Scientist: The target is a DUF3293 domain-containing protein from Polynucleobacter: MTSPISGIPPFLIRAYREAKFVVNDSKPLALFVGQSNLELSRLLIAQGVTTAAFITAHNPYSDKFTDVDNAKAQSSLIRDVVALGFKYIDGYGQDVAEEWPKEDSVLILGITESQAEHLSDKYSQNAFVWIGTRDAYVSLRLRRPIDAPSDEDINTWVVGLSSKQQLEAAKLSKTEKAWLMTVSDREQAHWLSPADWDLNKPWPLAKPDGSSMGIGTELDRIFKIIAAGQVAIAR

The starting nanobody is: EVQLVESGGGLVQAGGSLRLFCAASGFTVSSYVMAWLRQAPGKRREWVALIEKDGIIYYADSVKDRFTISRDNAKNTVSLQMNSLKPEDTAIYFCARFDGPNTDLWGQGTQVTVSS

Here is the predicted structure of the unmutated complex.
Amino acid sequence: MTSPISGIPPFLIRAYREAKFVVNDSKPLALFVGQSNLELSRLLIAQGVTTAAFITAHNPYSDKFTDVDNAKAQSSLIRDVVALGFKYIDGYGQDVAEEWPKEDSVLILGITESQAEHLSDKYSQNAFVWIGTRDAYVSLRLRRPIDAPSDEDINTWVVGLSSKQQLEAAKLSKTEKAWLMTVSDREQAHWLSPADWDLNKPWPLAKPDGSSMGIGTELDRIFKIIAAGQVAIAR
Amino acid sequence: EVQLVESGGGLVQAGGSLRLFCAASGFTVSSYVMAWLRQAPGKRREWVALIEKDGIIYYADSVKDRFTISRDNAKNTVSLQMNSLKPEDTAIYFCARFDGPNTDLWGQGTQVTVSS
């Protein structure tokens, strides 16, 4: 029996960030994580919606499935999308060099972030692409933690924090530090958009209560929220 | 024929060492991201070590500084040197290949048993 891999390998985060996500509208739109897309913004306005999610059911947890199994899973995802009452546009994900097989995907119009999270989790996806800003800034949403860095990497990151932040970090578990390091490490997390740092949204941290974190929230506030038990860490 | 065959598993005392080998046929190991994973009884399959095409290496926290992944392009093999073995390292060890972002080829695995 094949068990899913316990976390997202770091090289896959880079792969997702560098991939193109193509929406097969009348004129194909290529989306890239970390960039706004004006044509997508116009499409969303024309459709009367403000949000969208780009989701696949292919290759759960990065385990390659047969074309037949992937087609069945994708059809099931589309049925769920229709049953929830959302319109969608077909698309695919692929590397820019087009060396990977395409992964059939759907852009789901007007879906809430929480509903997109449920669909992604139902179909065992490491991540999905989220659009929730007026300029259609393309964000990556992780559904599993990045595979934990070594104790040495975490300690190096911790000593680079301010003295105040180091005191708060001492209160966190290794898992909590790894999640916080993942979202705060600009070098490894530069694929995250500014919207991913928006503490008014429950992602990238699992929410117990959906608390607001505000624009421009500093690392101190994120540490205090996690340390206070206000944000559940996904397992 | 494209396949991976693991070898080198066995029974070893805690604190001992063991070297696993993954022989690839039908493709060149340096052209793919290659990994070792393991599955202990009753647990999920977990990362152990990974080597990218360009030689960048990653390790799971539980094995860092004890295990070393390496690639021998002349022999078309990937190996895993395991030192300071603990009973917690007892598992079936699998070699895997990534096709882009997805694992698409697995070996049958080799059993490693670490006795206390």

Colleague: All structures and binding changes here are computed predictions, not measurements.

Scientist: The starting design is our reference, with each chain numbered sequentially. Its CDR3 residue Asn102 rests against target Asn59, Ser62 and Lys64 and hydrogen-bonds to Glu103. What does Asn102 to Gly do to binding?

Colleague: It greatly weakens predicted binding, and no reliable pose emerges. Glycine has no side chain to make those contacts and may also loosen the loop.

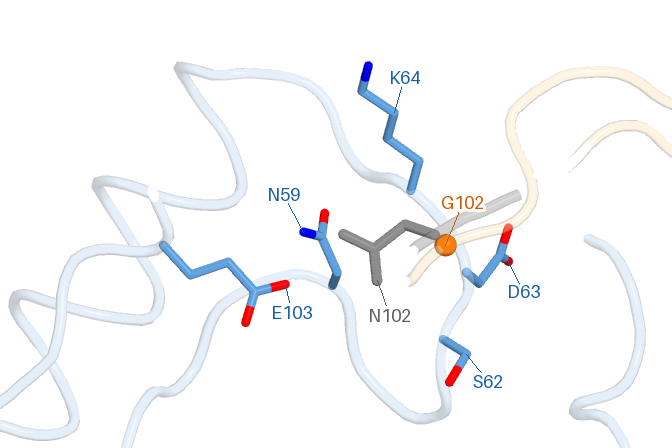
Asn102 to Gly, with old in gray, new in orange, and target Asn59, Ser62, Asp63, Lys64 and Glu103 in blue. Throughout, dashed lines are the polar contacts of just the one model drawn; the discussion ignores those that don't recur across predictions.

Scientist: Binder Thr103 pairs its backbone with those of target Ser62 and Lys64, and makes further hydrogen bonds to Ser62 and Asp63. How does Thr103 to Ala change affinity?

Colleague: Predicted affinity is about unchanged, so the reference stays. Only the backbone pairing survives there. Binder Trp106 gains a hydrogen bond to target Asp63, while binder Asp99 loses its salt bridge to target Lys64, so the changes may offset.

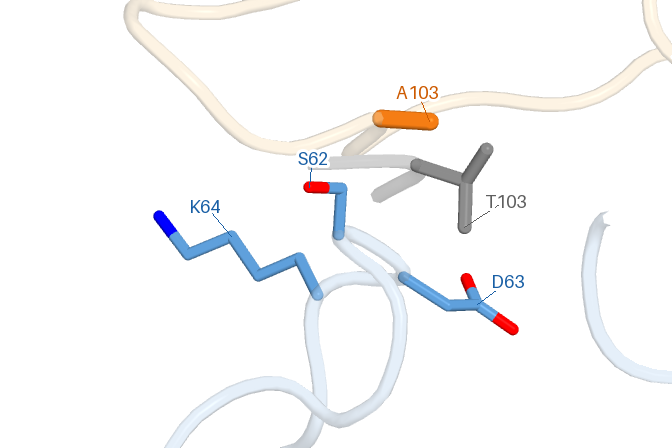
Thr103 to Ala beside target Ser62, Asp63 and Lys64.

Scientist: Is Thr103 to Ser, at those same contacts, a help, a hindrance or neither?

Colleague: Neither, the predictions say. The pose shifts and the bond to target Asp63 goes, but those to Ser62 and Lys64 remain, suggesting they matter more.

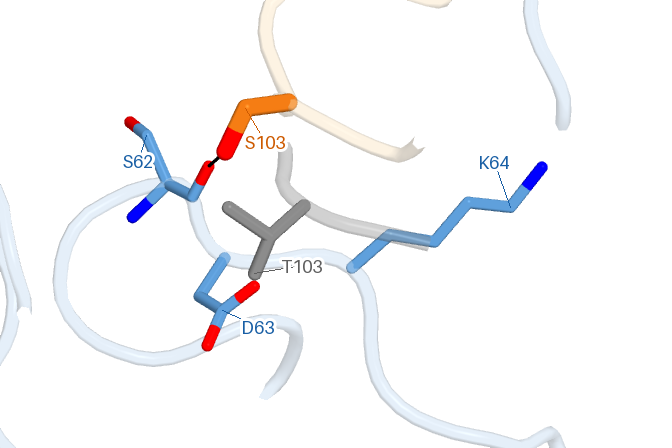
Thr103 to Ser beside target Ser62, Asp63 and Lys64.

Scientist: Next along CDR3, Asp104 leans on target Lys64. What does Asp104 to Leu do?

Colleague: It sharply weakens modelled binding, leaving no trustworthy pose. A negative charge plausibly suits that lysine better than a hydrocarbon does.

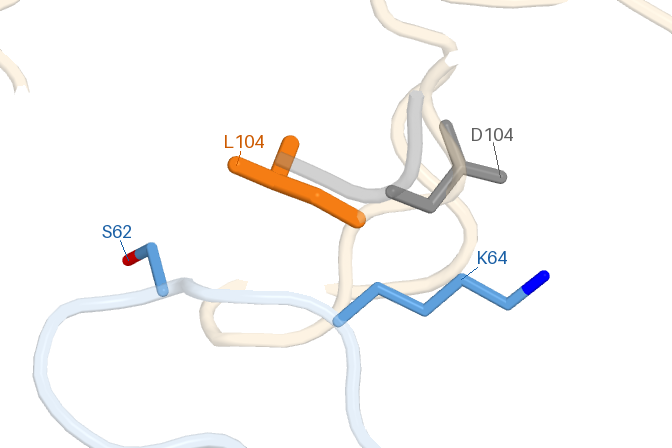
Asp104 to Leu with target Ser62 and Lys64.

Scientist: Back at binder Thr103, bonded to the target's Ser62–Lys64 loop, how does Thr103 to Asn change affinity?

Colleague: Expected affinity falls steeply, and the pose is uncertain. Since alanine and serine are tolerated, the larger amide may crowd the backbone pairing.

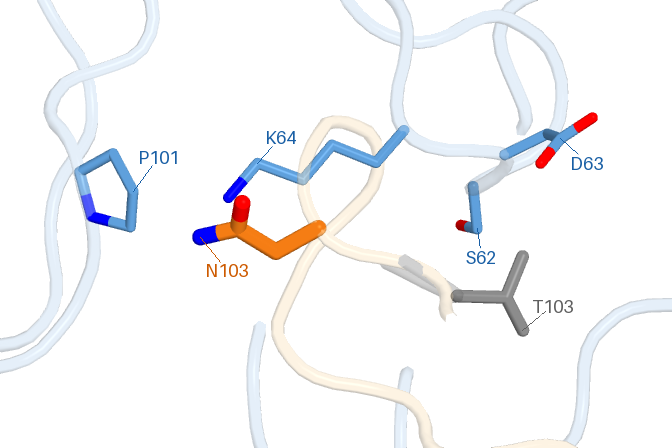
Thr103 to Asn, laid onto the reference pose, with target Ser62, Asp63, Lys64 and Pro101.

Scientist: In CDR2, Tyr58 lies against target Pro10 and Phe11. What is your verdict on Tyr58 to Ser?

Colleague: A predicted help, and this becomes the reference. Serine keeps only the Pro10 contact, the pose shifts, and binder Gln39 loses its hydrogen bond to target Ser3. Those losses don't explain the gain, though a smaller residue might let the binder settle better.

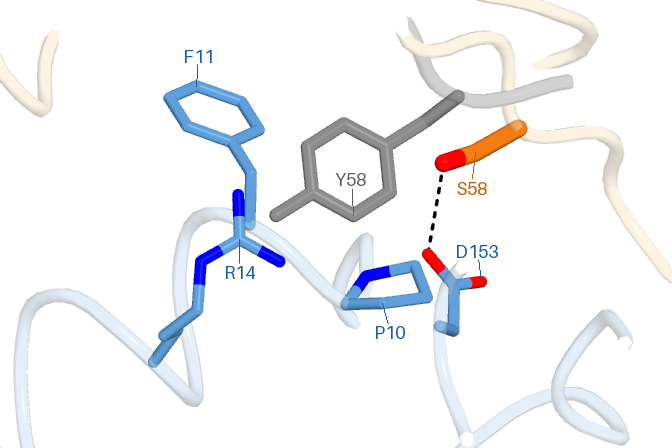
Tyr58 to Ser near target Pro10, Phe11, Arg14 and Asp153.

Scientist: With Ser58 carried forward, CDR3's Gly100 only grazes target Phe11 and Trp100. What does Gly100 to Phe do to binding?

Colleague: It weakens computed binding severely, with no dependable pose. The ring may not fit, or the loop may need glycine's backbone freedom.

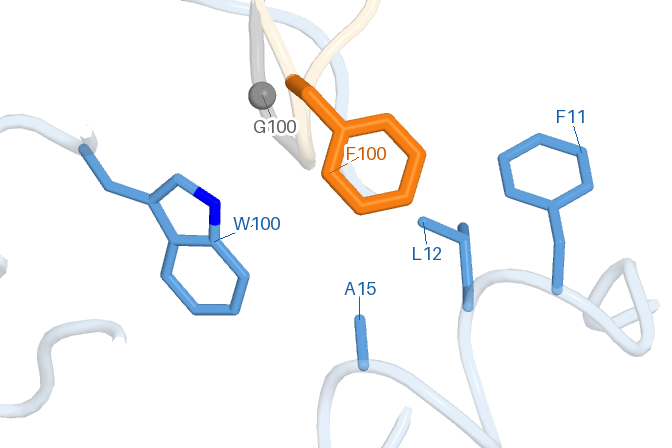
Gly100 to Phe among target Phe11, Leu12, Ala15 and Trp100.

Scientist: Phe98, also in CDR3, nestles against Phe11 and Leu12 on a target helix. How does Phe98 to Ile change affinity?

Colleague: It lowers predicted affinity. Isoleucine keeps Phe11 but loses Leu12, probably because it lacks the ring's reach. Binder Asp99 also loses its bridge to target Lys64, and binder Thr103 a hydrogen bond to target Ser62.

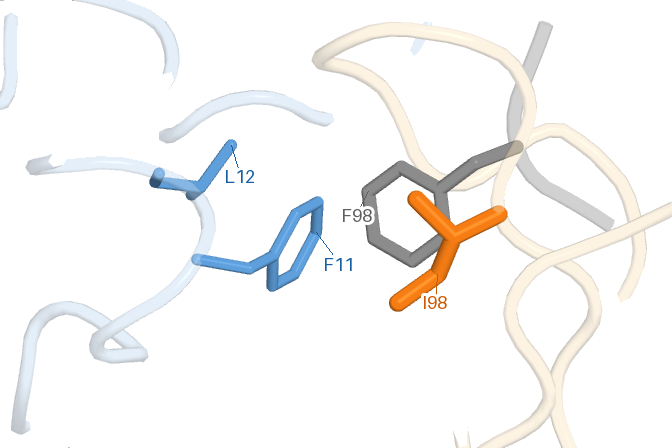
Phe98 to Ile beside target Phe11 and Leu12.

Scientist: Binder Asn102 touches target Asn59, Ser62 and Lys64 and bonds to Glu103. Does Asn102 to Lys help or hinder?

Colleague: It is predicted to hinder. Lysine forms a salt bridge with Glu103, but the pose shifts, the Ser62 contact goes, and binder Asp99 loses its bridge to target Lys64. Asparagine's compact fit seems worth more than the added charge.

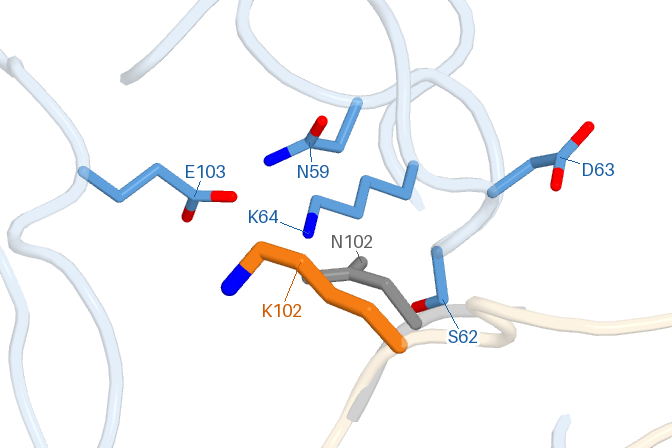
Asn102 to Lys with target Asn59, Ser62, Asp63, Lys64 and Glu103.

Scientist: In the Ser58 reference, Thr103 still bonds to target Ser62, Asp63 and Lys64. What does Thr103 to Ala do here?

Colleague: It strengthens predicted binding, so the reference now carries both mutations. The backbone pairing holds and the pose shifts. Again binder Trp106 gains target Asp63 and binder Asp99 loses target Lys64. These contacts match the earlier neutral trial, so they don't explain the gain, which may depend on Ser58.

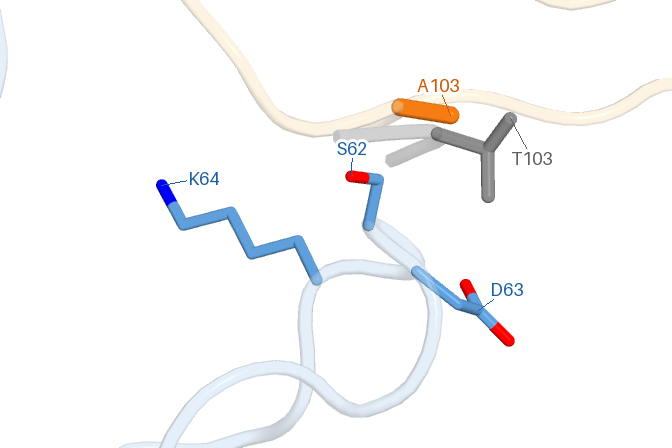
Thr103 to Ala near target Ser62, Asp63 and Lys64.

Scientist: Binder Phe98 still meets target Phe11 and Leu12. How does Phe98 to Asn change affinity?

Colleague: Modelled affinity drops a long way. The binder shifts, and asparagine touches only Phe11. Like isoleucine it misses Leu12, and its polar amide probably suits this hydrophobic patch even less.

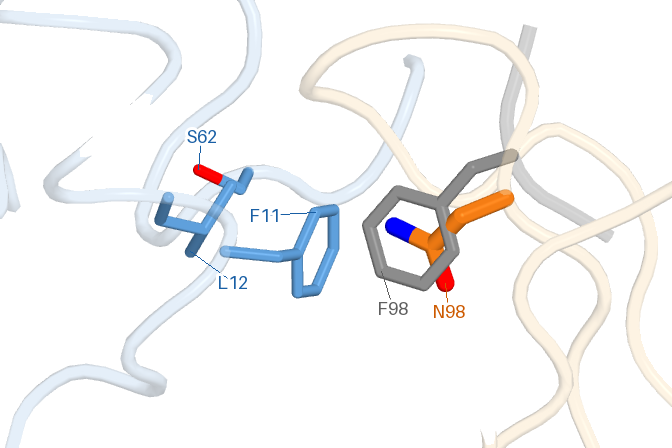
Phe98 to Asn with target Phe11, Leu12 and Ser62.

Scientist: What is your verdict on Gly100 to Ser, where the binder brushes target Phe11 and Trp100?

Colleague: A hindrance, by prediction. Serine only skims those residues and target Ala15. With phenylalanine also disfavored, tight space or a loop shape that needs glycine seems likely.

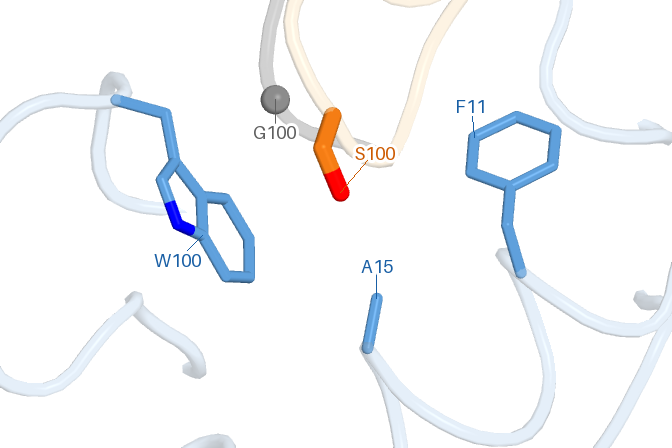
Gly100 to Ser near target Phe11, Ala15 and Trp100.

Scientist: In CDR1, Val33 sits against target Phe11. What does Val33 to Asn do to binding?

Colleague: It weakens computed binding. Asparagine hardly reaches Phe11, binder Leu50 loses target Pro9, and binder Asp61 meets the like-charged target Asp147. Poorer hydrophobic packing is the likely cost, perhaps with some repulsion.

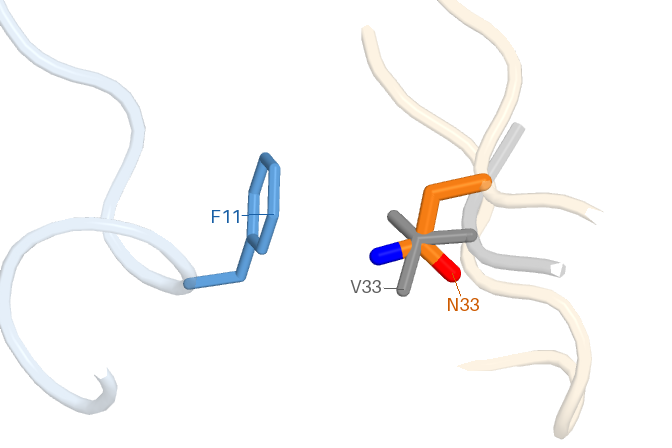
Val33 to Asn beside target Phe11.

Scientist: Binder Asp104 still touches target Lys64. How does Asp104 to Leu change affinity in this reference?

Colleague: Predicted affinity again falls sharply. Leucine contacts target Ser62 and pairs with its backbone. Binder Asn102 trades target Asn59 and Ser62 for Tyr16 and added packing against Glu103, and binder Ser58 loses target Pro10. Binder Asp99 regains its bridge to target Lys64, apparently without compensating. Asp104 may help hold CDR3 in position.

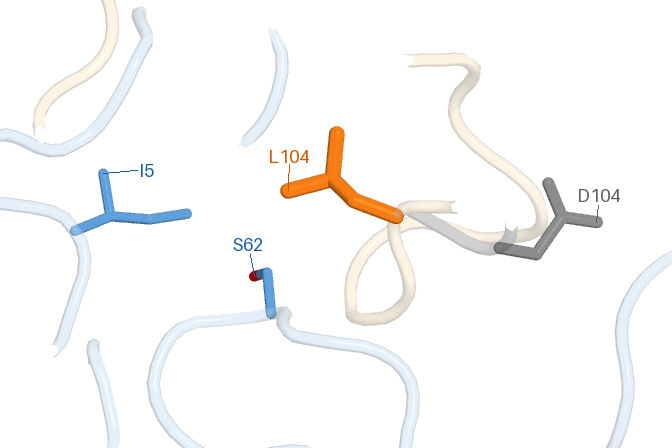
Asp104 to Leu, with the old binder laid onto the new pose, near target Ile5 and Ser62.

Scientist: The reference's CDR3 Asp99 has no lasting target contact. Is Asp99 to Gly a help, a hindrance or neither?

Colleague: A predicted hindrance. Glycine just brushes target Trp100, binder Trp47 gains a backbone hydrogen bond to target Ser6, and binder Asp61 nears target Asp147. The contacts give no clear cause, though repulsion or a floppier loop could contribute.

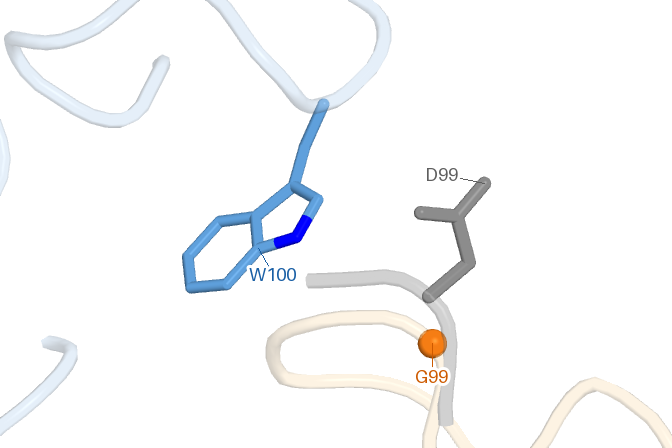
Asp99 to Gly near target Trp100.

Scientist: Which design ranks highest overall?

Colleague: The one combining Tyr58 to Ser and Thr103 to Ala. Its predicted binding is far better than the start's, with moderate confidence in the interface: EVQLVESGGGLVQAGGSLRLFCAASGFTVSSYVMAWLRQAPGKRREWVALIEKDGIISYADSVKDRFTISRDNAKNTVSLQMNSLKPEDTAIYFCARFDGPNADLWGQGTQVTVSS

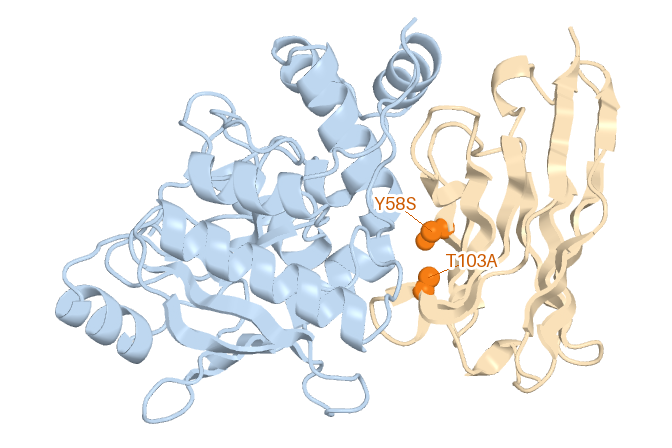
The final complex, with the target pale blue, the binder pale orange, and binder Ser58 and Ala103 as orange spheres.

Scientist: So what does this target want from a binder?

Colleague: The predictions favor hydrophobic cover for target Pro9 through Leu12, supplied by binder Val33, Trp47, Leu50 and an aromatic Phe98. Nearby, binder Ser58 is preferred to tyrosine, and binder Glu52 pairs with target Arg14.

At the target's Ser62–Lys64 loop, they favor backbone pairing through a small binder residue at 103, with alanine preferred to threonine once Ser58 is present. On either side, binder Asn102 bonds to target Glu103, and binder Asp104 rests against target Lys64.

They argue against asparagine at binder positions 33, 98 or 103, enlarging Gly100, glycine at 99 or 102, and leucine at 104. Even a new salt bridge, as with binder Lys102, may not repay a disturbed fit.